Side-chain requirements of a nanobody interface with a gamma-butyrobetaine hydroxylase-like domain

A protein surface that mixes exposed backbone, nonpolar patches and charges of both signs poses a problem of compensation: a binder must replace the hydrogen bonds to water that it displaces while matching both shape and charge. The target here, a gamma-butyrobetaine hydroxylase-like N-terminal domain-containing protein, presents such a surface to a 121-residue nanobody. All structures and binding effects described are computed, not measured.

Target sequence: MFKKRPEDDGSWPLEIRFIKDQALLKISFDDSFEGEIPYELLRVESPSAETRGHGGETPPPVAGKKNVSVTSADPVGRYALRINFSDGHNSGLYSWPYLKELATNQKPRMKAYQKRLKEYGLSRD

Starting nanobody: QGQLVESGGGLVQPGGSLRLSCADAGDMAIYLAMAWYRQAPGKERELVARIYMDGSTYYADFVKGRFTISRDNAKSTLYLQMNSLKPEDTAMYYCARRTRVTSNPDEGLYWGQGTRVTVSA

Here is the predicted structure of the unmutated complex.
């Protein structure tokens, strides 16, 4: 029997599926939430120093990830997922709440990301 | 939804080893829990080993350190390494995955077709 810790305040993933042909992560939770996240969004919104920066300045958007794929993924402890991308990136740990947030908000996040790329003169290619 | 396909069973002498595999025939997936069960002729299906999403494991008492459950997420494959096999281990071995949280560990399971293990003197 899998048991939640008493201090857990979120739902747990039941299934995480990486749909290679559609370049999508599909995720379902024990509260009946179901959602999808494009691989590109997972990569460019990776919770890593590359995307979050340091020294108080927001770094440039991560570019050139339109065709990135996922090579593997592993749960880390009881709270997060490490995703290994085809470009070698694996330094982001995606909490279960963060994956749910990305799935919920994928369209506005992709729109904002593409706007930032344009402002920086960069592309998804 | 992926289909679970077991393989690696066969005929082996007592003291031998086998490695069972369970492949998810679909895209790569990670489940809340996966397990190996077995059913000997005329007996009820019983848990052999379970692995949870966080990597923690549980083994039935009869395993006594002889079997090891493991998972390769890149290959979407569950394994059972069985060493020091005994005639009592003769059974159909089934891969299972948990698709929901319940108070009964035998509910909310999706099963494969099974692979036969025969241990004969």

Numbering is sequential along each chain and follows no antibody scheme. In the starting model, Met28, Ile30 and Leu32 of the binder's first complementarity-determining region (CDR1) form backbone hydrogen bonds with target Phe18, Ile16 and Leu14, respectively. CDR2, CDR3 and the framework add contacts around them. Each trial modifies the running best and is compared with it.

1. Predicted affinity for Ala29Thr is improved. In CDR1, alanine rests against target Arg17 alone, whereas threonine also reaches Glu15. The broader contact may outweigh the hydrogen bonds to Arg17 that binder Asp27 and Tyr31 lose. This variant becomes the running best.

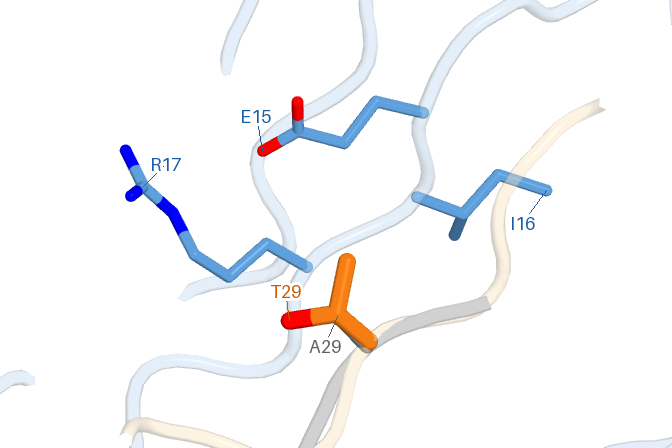
Ala29Thr beside target Glu15, Ile16 and Arg17, with the old side chain gray, the new one orange and target residues blue. Each close-up shows one of several predicted models, with close polar atoms joined by dashes; a bond that most other predictions lack is treated as absent in the text.

2. Introducing Met28Tyr brings a decline in predicted binding. Tyrosine preserves this CDR1 position's contacts with target Phe18 and Ser72 and adds a hydrogen bond to the Ala73 backbone. However, binder Asp27 loses contact with target Phe18, and framework Asn73 loses its hydrogen bond to target Asp74, suggesting that the ring displaces its neighbors. Met28 is retained.

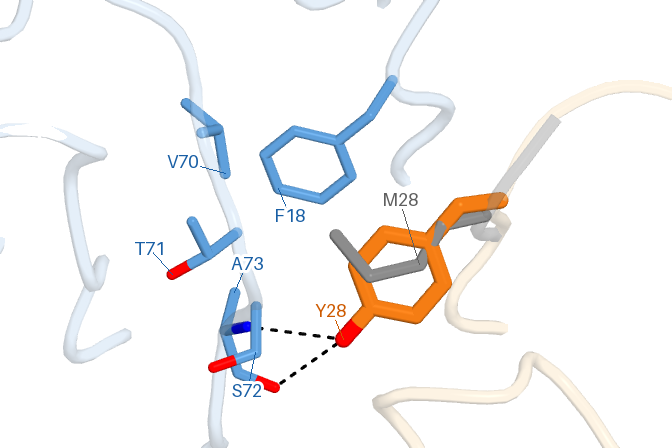
Met28Tyr with target Phe18, Ser72 and Ala73.

3. Carrying Tyr31Leu/Leu32Phe, the binder is expected to bind far less readily, and the pair is discarded. In the running best, these CDR1 residues lie against the target, Tyr31 on Glu15 and Leu32 on Trp12 and Leu14. The variant cannot be placed reliably, and neither substitution can be singled out as the cause.

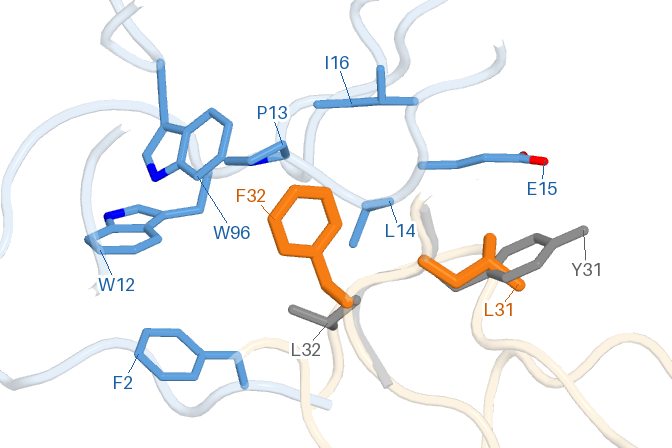
Tyr31Leu/Leu32Phe with target Trp12, Leu14 and Glu15.

4. Applied to this binder, Met28His is predicted to be strongly detrimental. Methionine's fit against target Phe18 and Ser72 gives way to an uncertain binding mode. Since both histidine and tyrosine do worse, the site appears to prefer a flexible, nonpolar chain to a rigid, polar ring. Methionine stays.

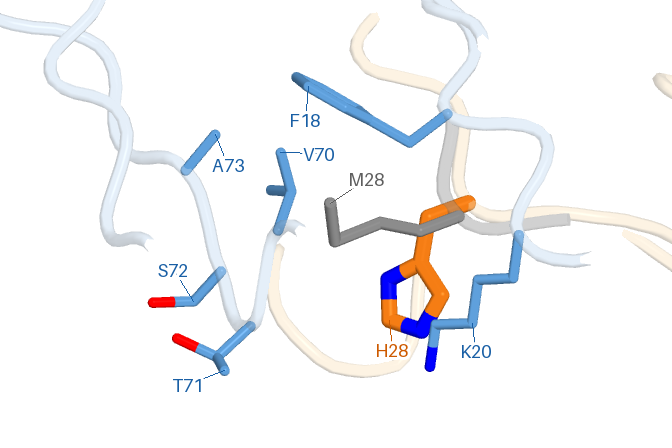
Met28His with target Phe18, Val70 and Ser72.

5. Computed affinity for Thr29Val is essentially unaltered. Valine, similar in shape but lacking the hydroxyl, touches the same target residues, Glu15 and Arg17, so shape probably matters more here than polarity. Elsewhere, binder Tyr31 regains its hydrogen bond to Arg17, while binder Asp54 leaves target Arg78. The running best keeps Thr29.

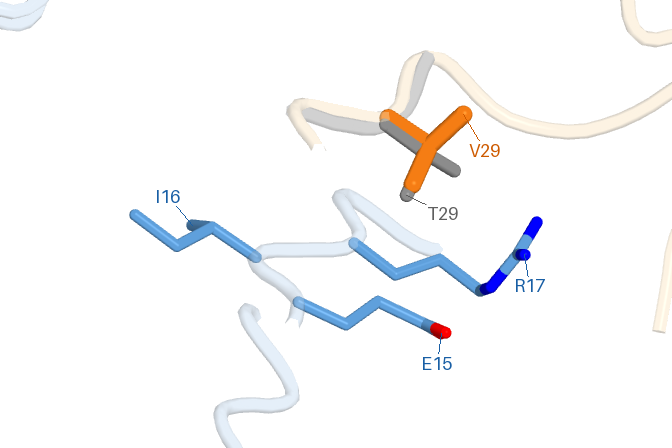
Thr29Val with target Glu15, Ile16 and Arg17.

6. Introducing Asp27Glu/Ile30Asn produces a large decline in modelled binding. Within CDR1, Asp27 originally contacts target Arg17, Phe18 and Ile19, and Ile30 sits against target Ala73 and Pro75. No dependable complex emerges for the variant. Either the longer acid or the new amide could be responsible, and neither is kept.

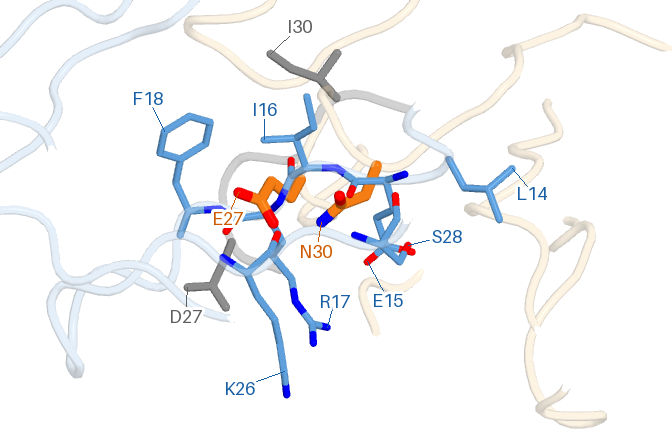
Asp27Glu/Ile30Asn laid onto the earlier design's pose, with target Ile16, Arg17 and Phe18.

7. With Arg97Glu, the binder is predicted to engage the target far less readily. Arg97 in CDR3 forms a salt bridge with target Glu15, and reversing its charge leaves the complex poorly defined. Repulsion between two carboxylates is a plausible cause, and arginine is retained.

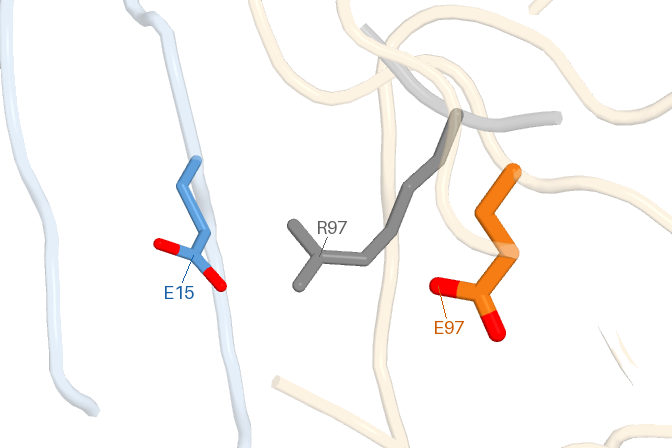
Arg97Glu with target Glu15.

8. Met53Pro/Pro105Asn is predicted to be highly detrimental to binding and is dropped. Met53 in CDR2 occupies a nonpolar patch of target Pro13, Ile16, Pro75 and Trp96, whereas Pro105 in CDR3 only grazes target Phe2. The variant has no settled orientation. Proline's short reach and constrained backbone make position 53 the likelier cause, although the pair does not establish this.

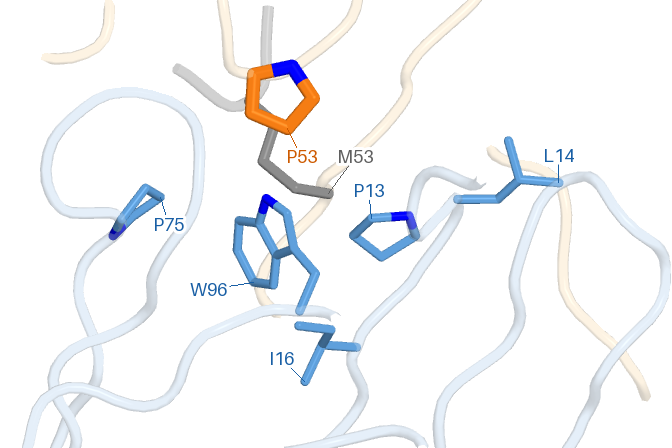
Met53Pro with target Pro13, Ile16, Pro75 and Trp96.

9. Predicted affinity for Tyr31Gln/Arg97Leu is severely compromised. Both original residues engage target Glu15, the tyrosine by packing and the arginine by charge, and without them the binder cannot be positioned with confidence. Removing two partners of one glutamate may explain this, but their shares are unresolved. Both originals remain.

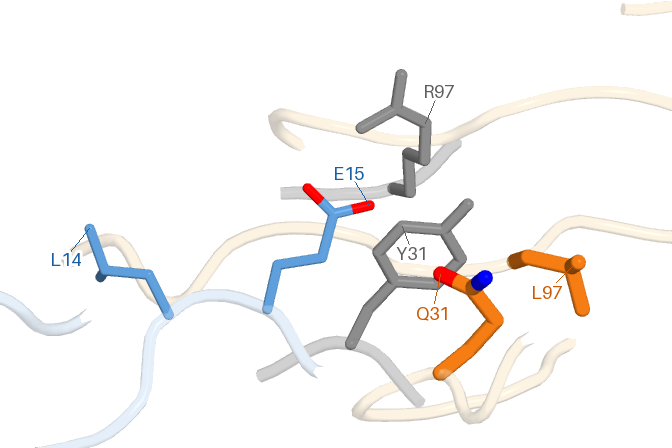
Tyr31Gln/Arg97Leu with target Leu14 and Glu15.

10. Introducing Arg50Asn gives no appreciable shift in computed binding. Neither side chain at this CDR2 position makes a persistent target contact, which probably explains why the charge is dispensable. The running best is unchanged.

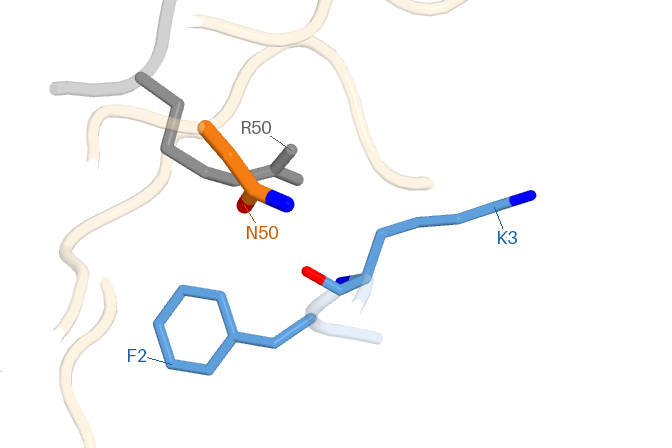
Arg50Asn with target Phe2 and Lys3.

11. Bearing Ile30Asn alone, the binder is expected to bind far less readily. Isoleucine covers target Ala73 and Pro75 while its backbone pairs with Ile16; asparagine yields no trustworthy arrangement. An amide is presumably costly to bury against this nonpolar surface, and Ile30 stays. This substitution suffices to account for trial 6, leaving the effect of Asp27Glu unknown.

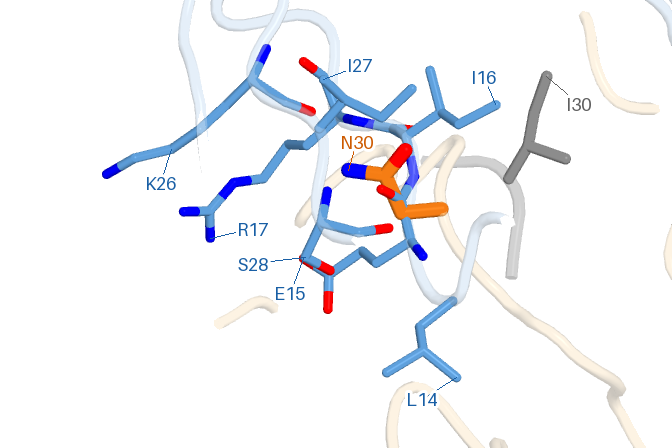
Ile30Asn laid onto the earlier design's pose, with target Glu15, Ile16 and Arg17.

12. Applied to the running best, Asp27Ser is predicted to be strongly detrimental. Aspartate lies along target Arg17, Phe18 and Ile19, but the serine variant finds no well-defined placement. With target Arg17 and Lys20 nearby, the loss of negative charge is a reasonable explanation. Asp27 is kept.

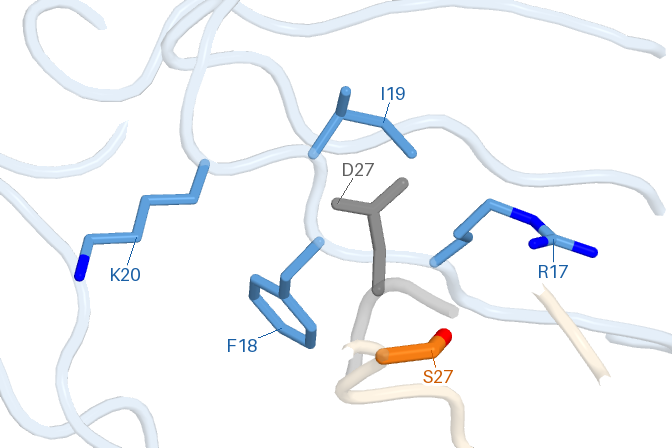
Asp27Ser with target Arg17, Phe18, Ile19 and Lys20.

13. Modelled affinity for Arg97Glu/Val101Phe is greatly reduced, and the pair is set aside. In CDR3, Arg97 pairs with target Glu15 and Val101 brushes target Leu14 and Asp30; the variant's contacts are too uncertain to describe. Because Arg97Glu alone already causes a large predicted loss, little can be inferred about phenylalanine.

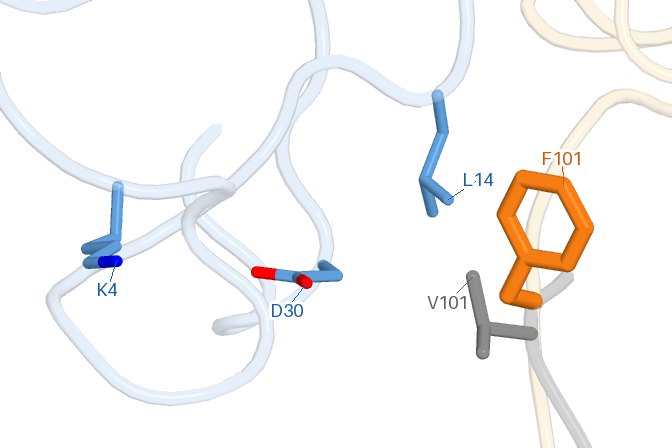
Val101Phe with target Lys4, Leu14 and Asp30.

14. Introducing Arg98Val/Val101Arg yields an improvement in predicted binding. Where valine at 101 scarcely reaches the target, arginine lies against Leu14 and forms a salt bridge with Asp30, as suits a long aliphatic stem with a cationic tip. Position 98, also in CDR3, has no stable contact before or after. The new bridge is an attractive explanation, but neither substitution is tested alone. Both are carried forward.

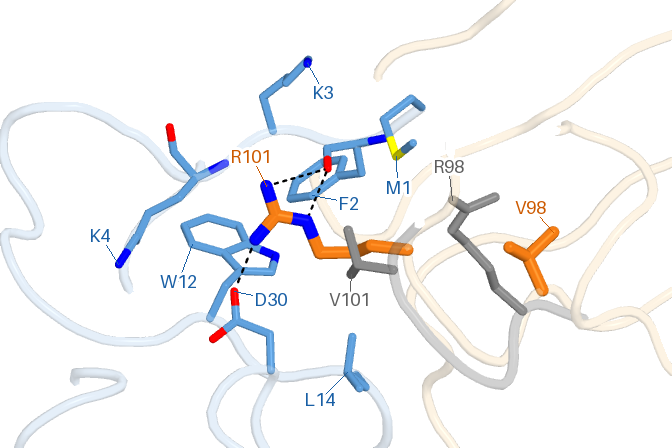
Arg98Val/Val101Arg with target Lys4, Leu14 and Asp30.

15. With Asp27Met, the binder is computed to bind far less readily. In the current running best, Asp27 forms a salt bridge with target Arg17, touches Phe18 and Ile19, and hydrogen-bonds to the Lys20 backbone. Methionine maintains none of these, and a restored bridge between binder Arg97 and target Glu15 does not compensate. As with serine, the missing carboxylate seems responsible, and aspartate remains.

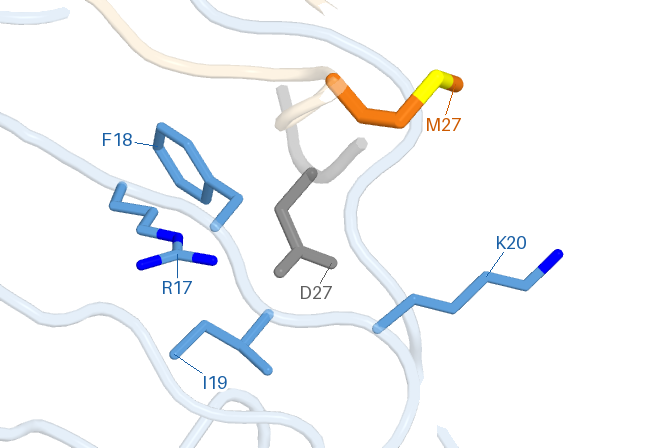
Asp27Met with target Arg17, Phe18, Ile19 and Lys20.

16. Thr102Gly is predicted to be roughly neutral for binding. Neither residue at this CDR3 position holds a lasting contact with the target. Neighboring Arg101 gains a contact with target Lys4 without evident benefit, and the substitution is not adopted.

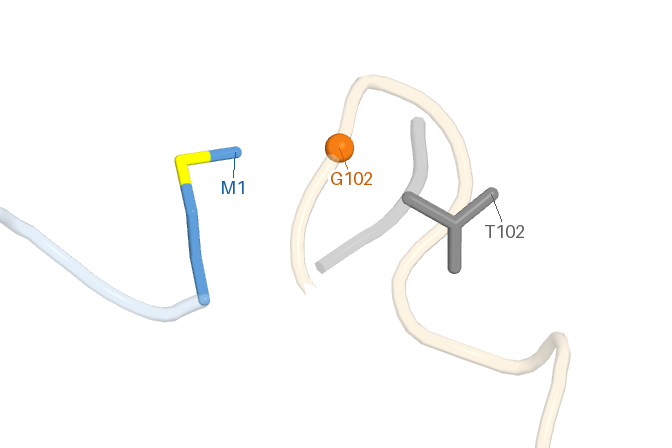
Thr102Gly with target Met1.

17. Predicted affinity for Ala33Phe is improved, and the substitution is kept. Neither alanine nor phenylalanine at this CDR1 position touches the target consistently, so direct contacts do not explain the gain. The ring might support the binder's own loops, although this is conjecture.

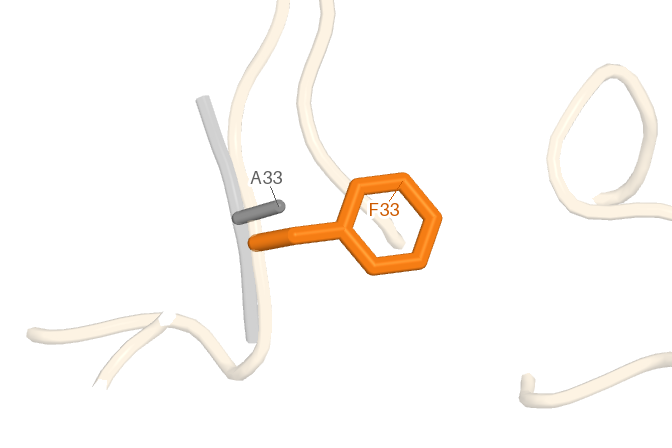
Ala33Phe, with no target residue close enough to be drawn.

The best design overall combines Ala29Thr/Ala33Phe/Arg98Val/Val101Arg. It is predicted to bind far better than the starting nanobody, and its interface is modelled with confidence.

Final sequence: QGQLVESGGGLVQPGGSLRLSCADAGDMTIYLFMAWYRQAPGKERELVARIYMDGSTYYADFVKGRFTISRDNAKSTLYLQMNSLKPEDTAMYYCARVTRRTSNPDEGLYWGQGTRVTVSA

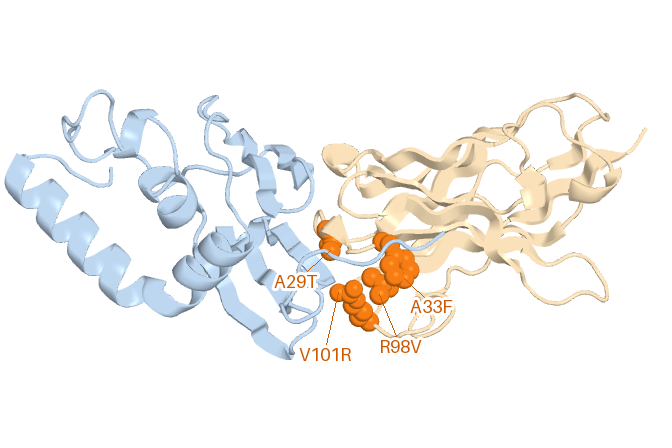
The whole final complex, with the target pale blue, the binder pale orange and the side chains that differ from the start as orange spheres.

The predictions favor a binder whose CDR1 backbone pairs with target Leu14, Ile16 and Phe18. Along that segment they prefer aspartate at 27 near target Arg17, flexible methionine at 28, a small branched residue such as threonine or valine at 29, and nonpolar isoleucine at 30 against target Ala73 and Pro75. Binder Tyr31, Leu32 and Met53 supply further packing and seem worth preserving, although each is changed only as part of a pair. Phenylalanine at 33 appears to help indirectly.

In CDR3, the models favor positive charge near the target's acids. Arg101 pairs with target Asp30, accompanied by Val98, which contacts target Leu14 in the final complex. Arginine is also preferred to glutamate at 97, even though its bridge to target Glu15 is absent from the final model. The changes to avoid, on these predictions, are removal of the carboxylate at 27, a polar ring at 28, an amide at 30 and a negative charge at 97.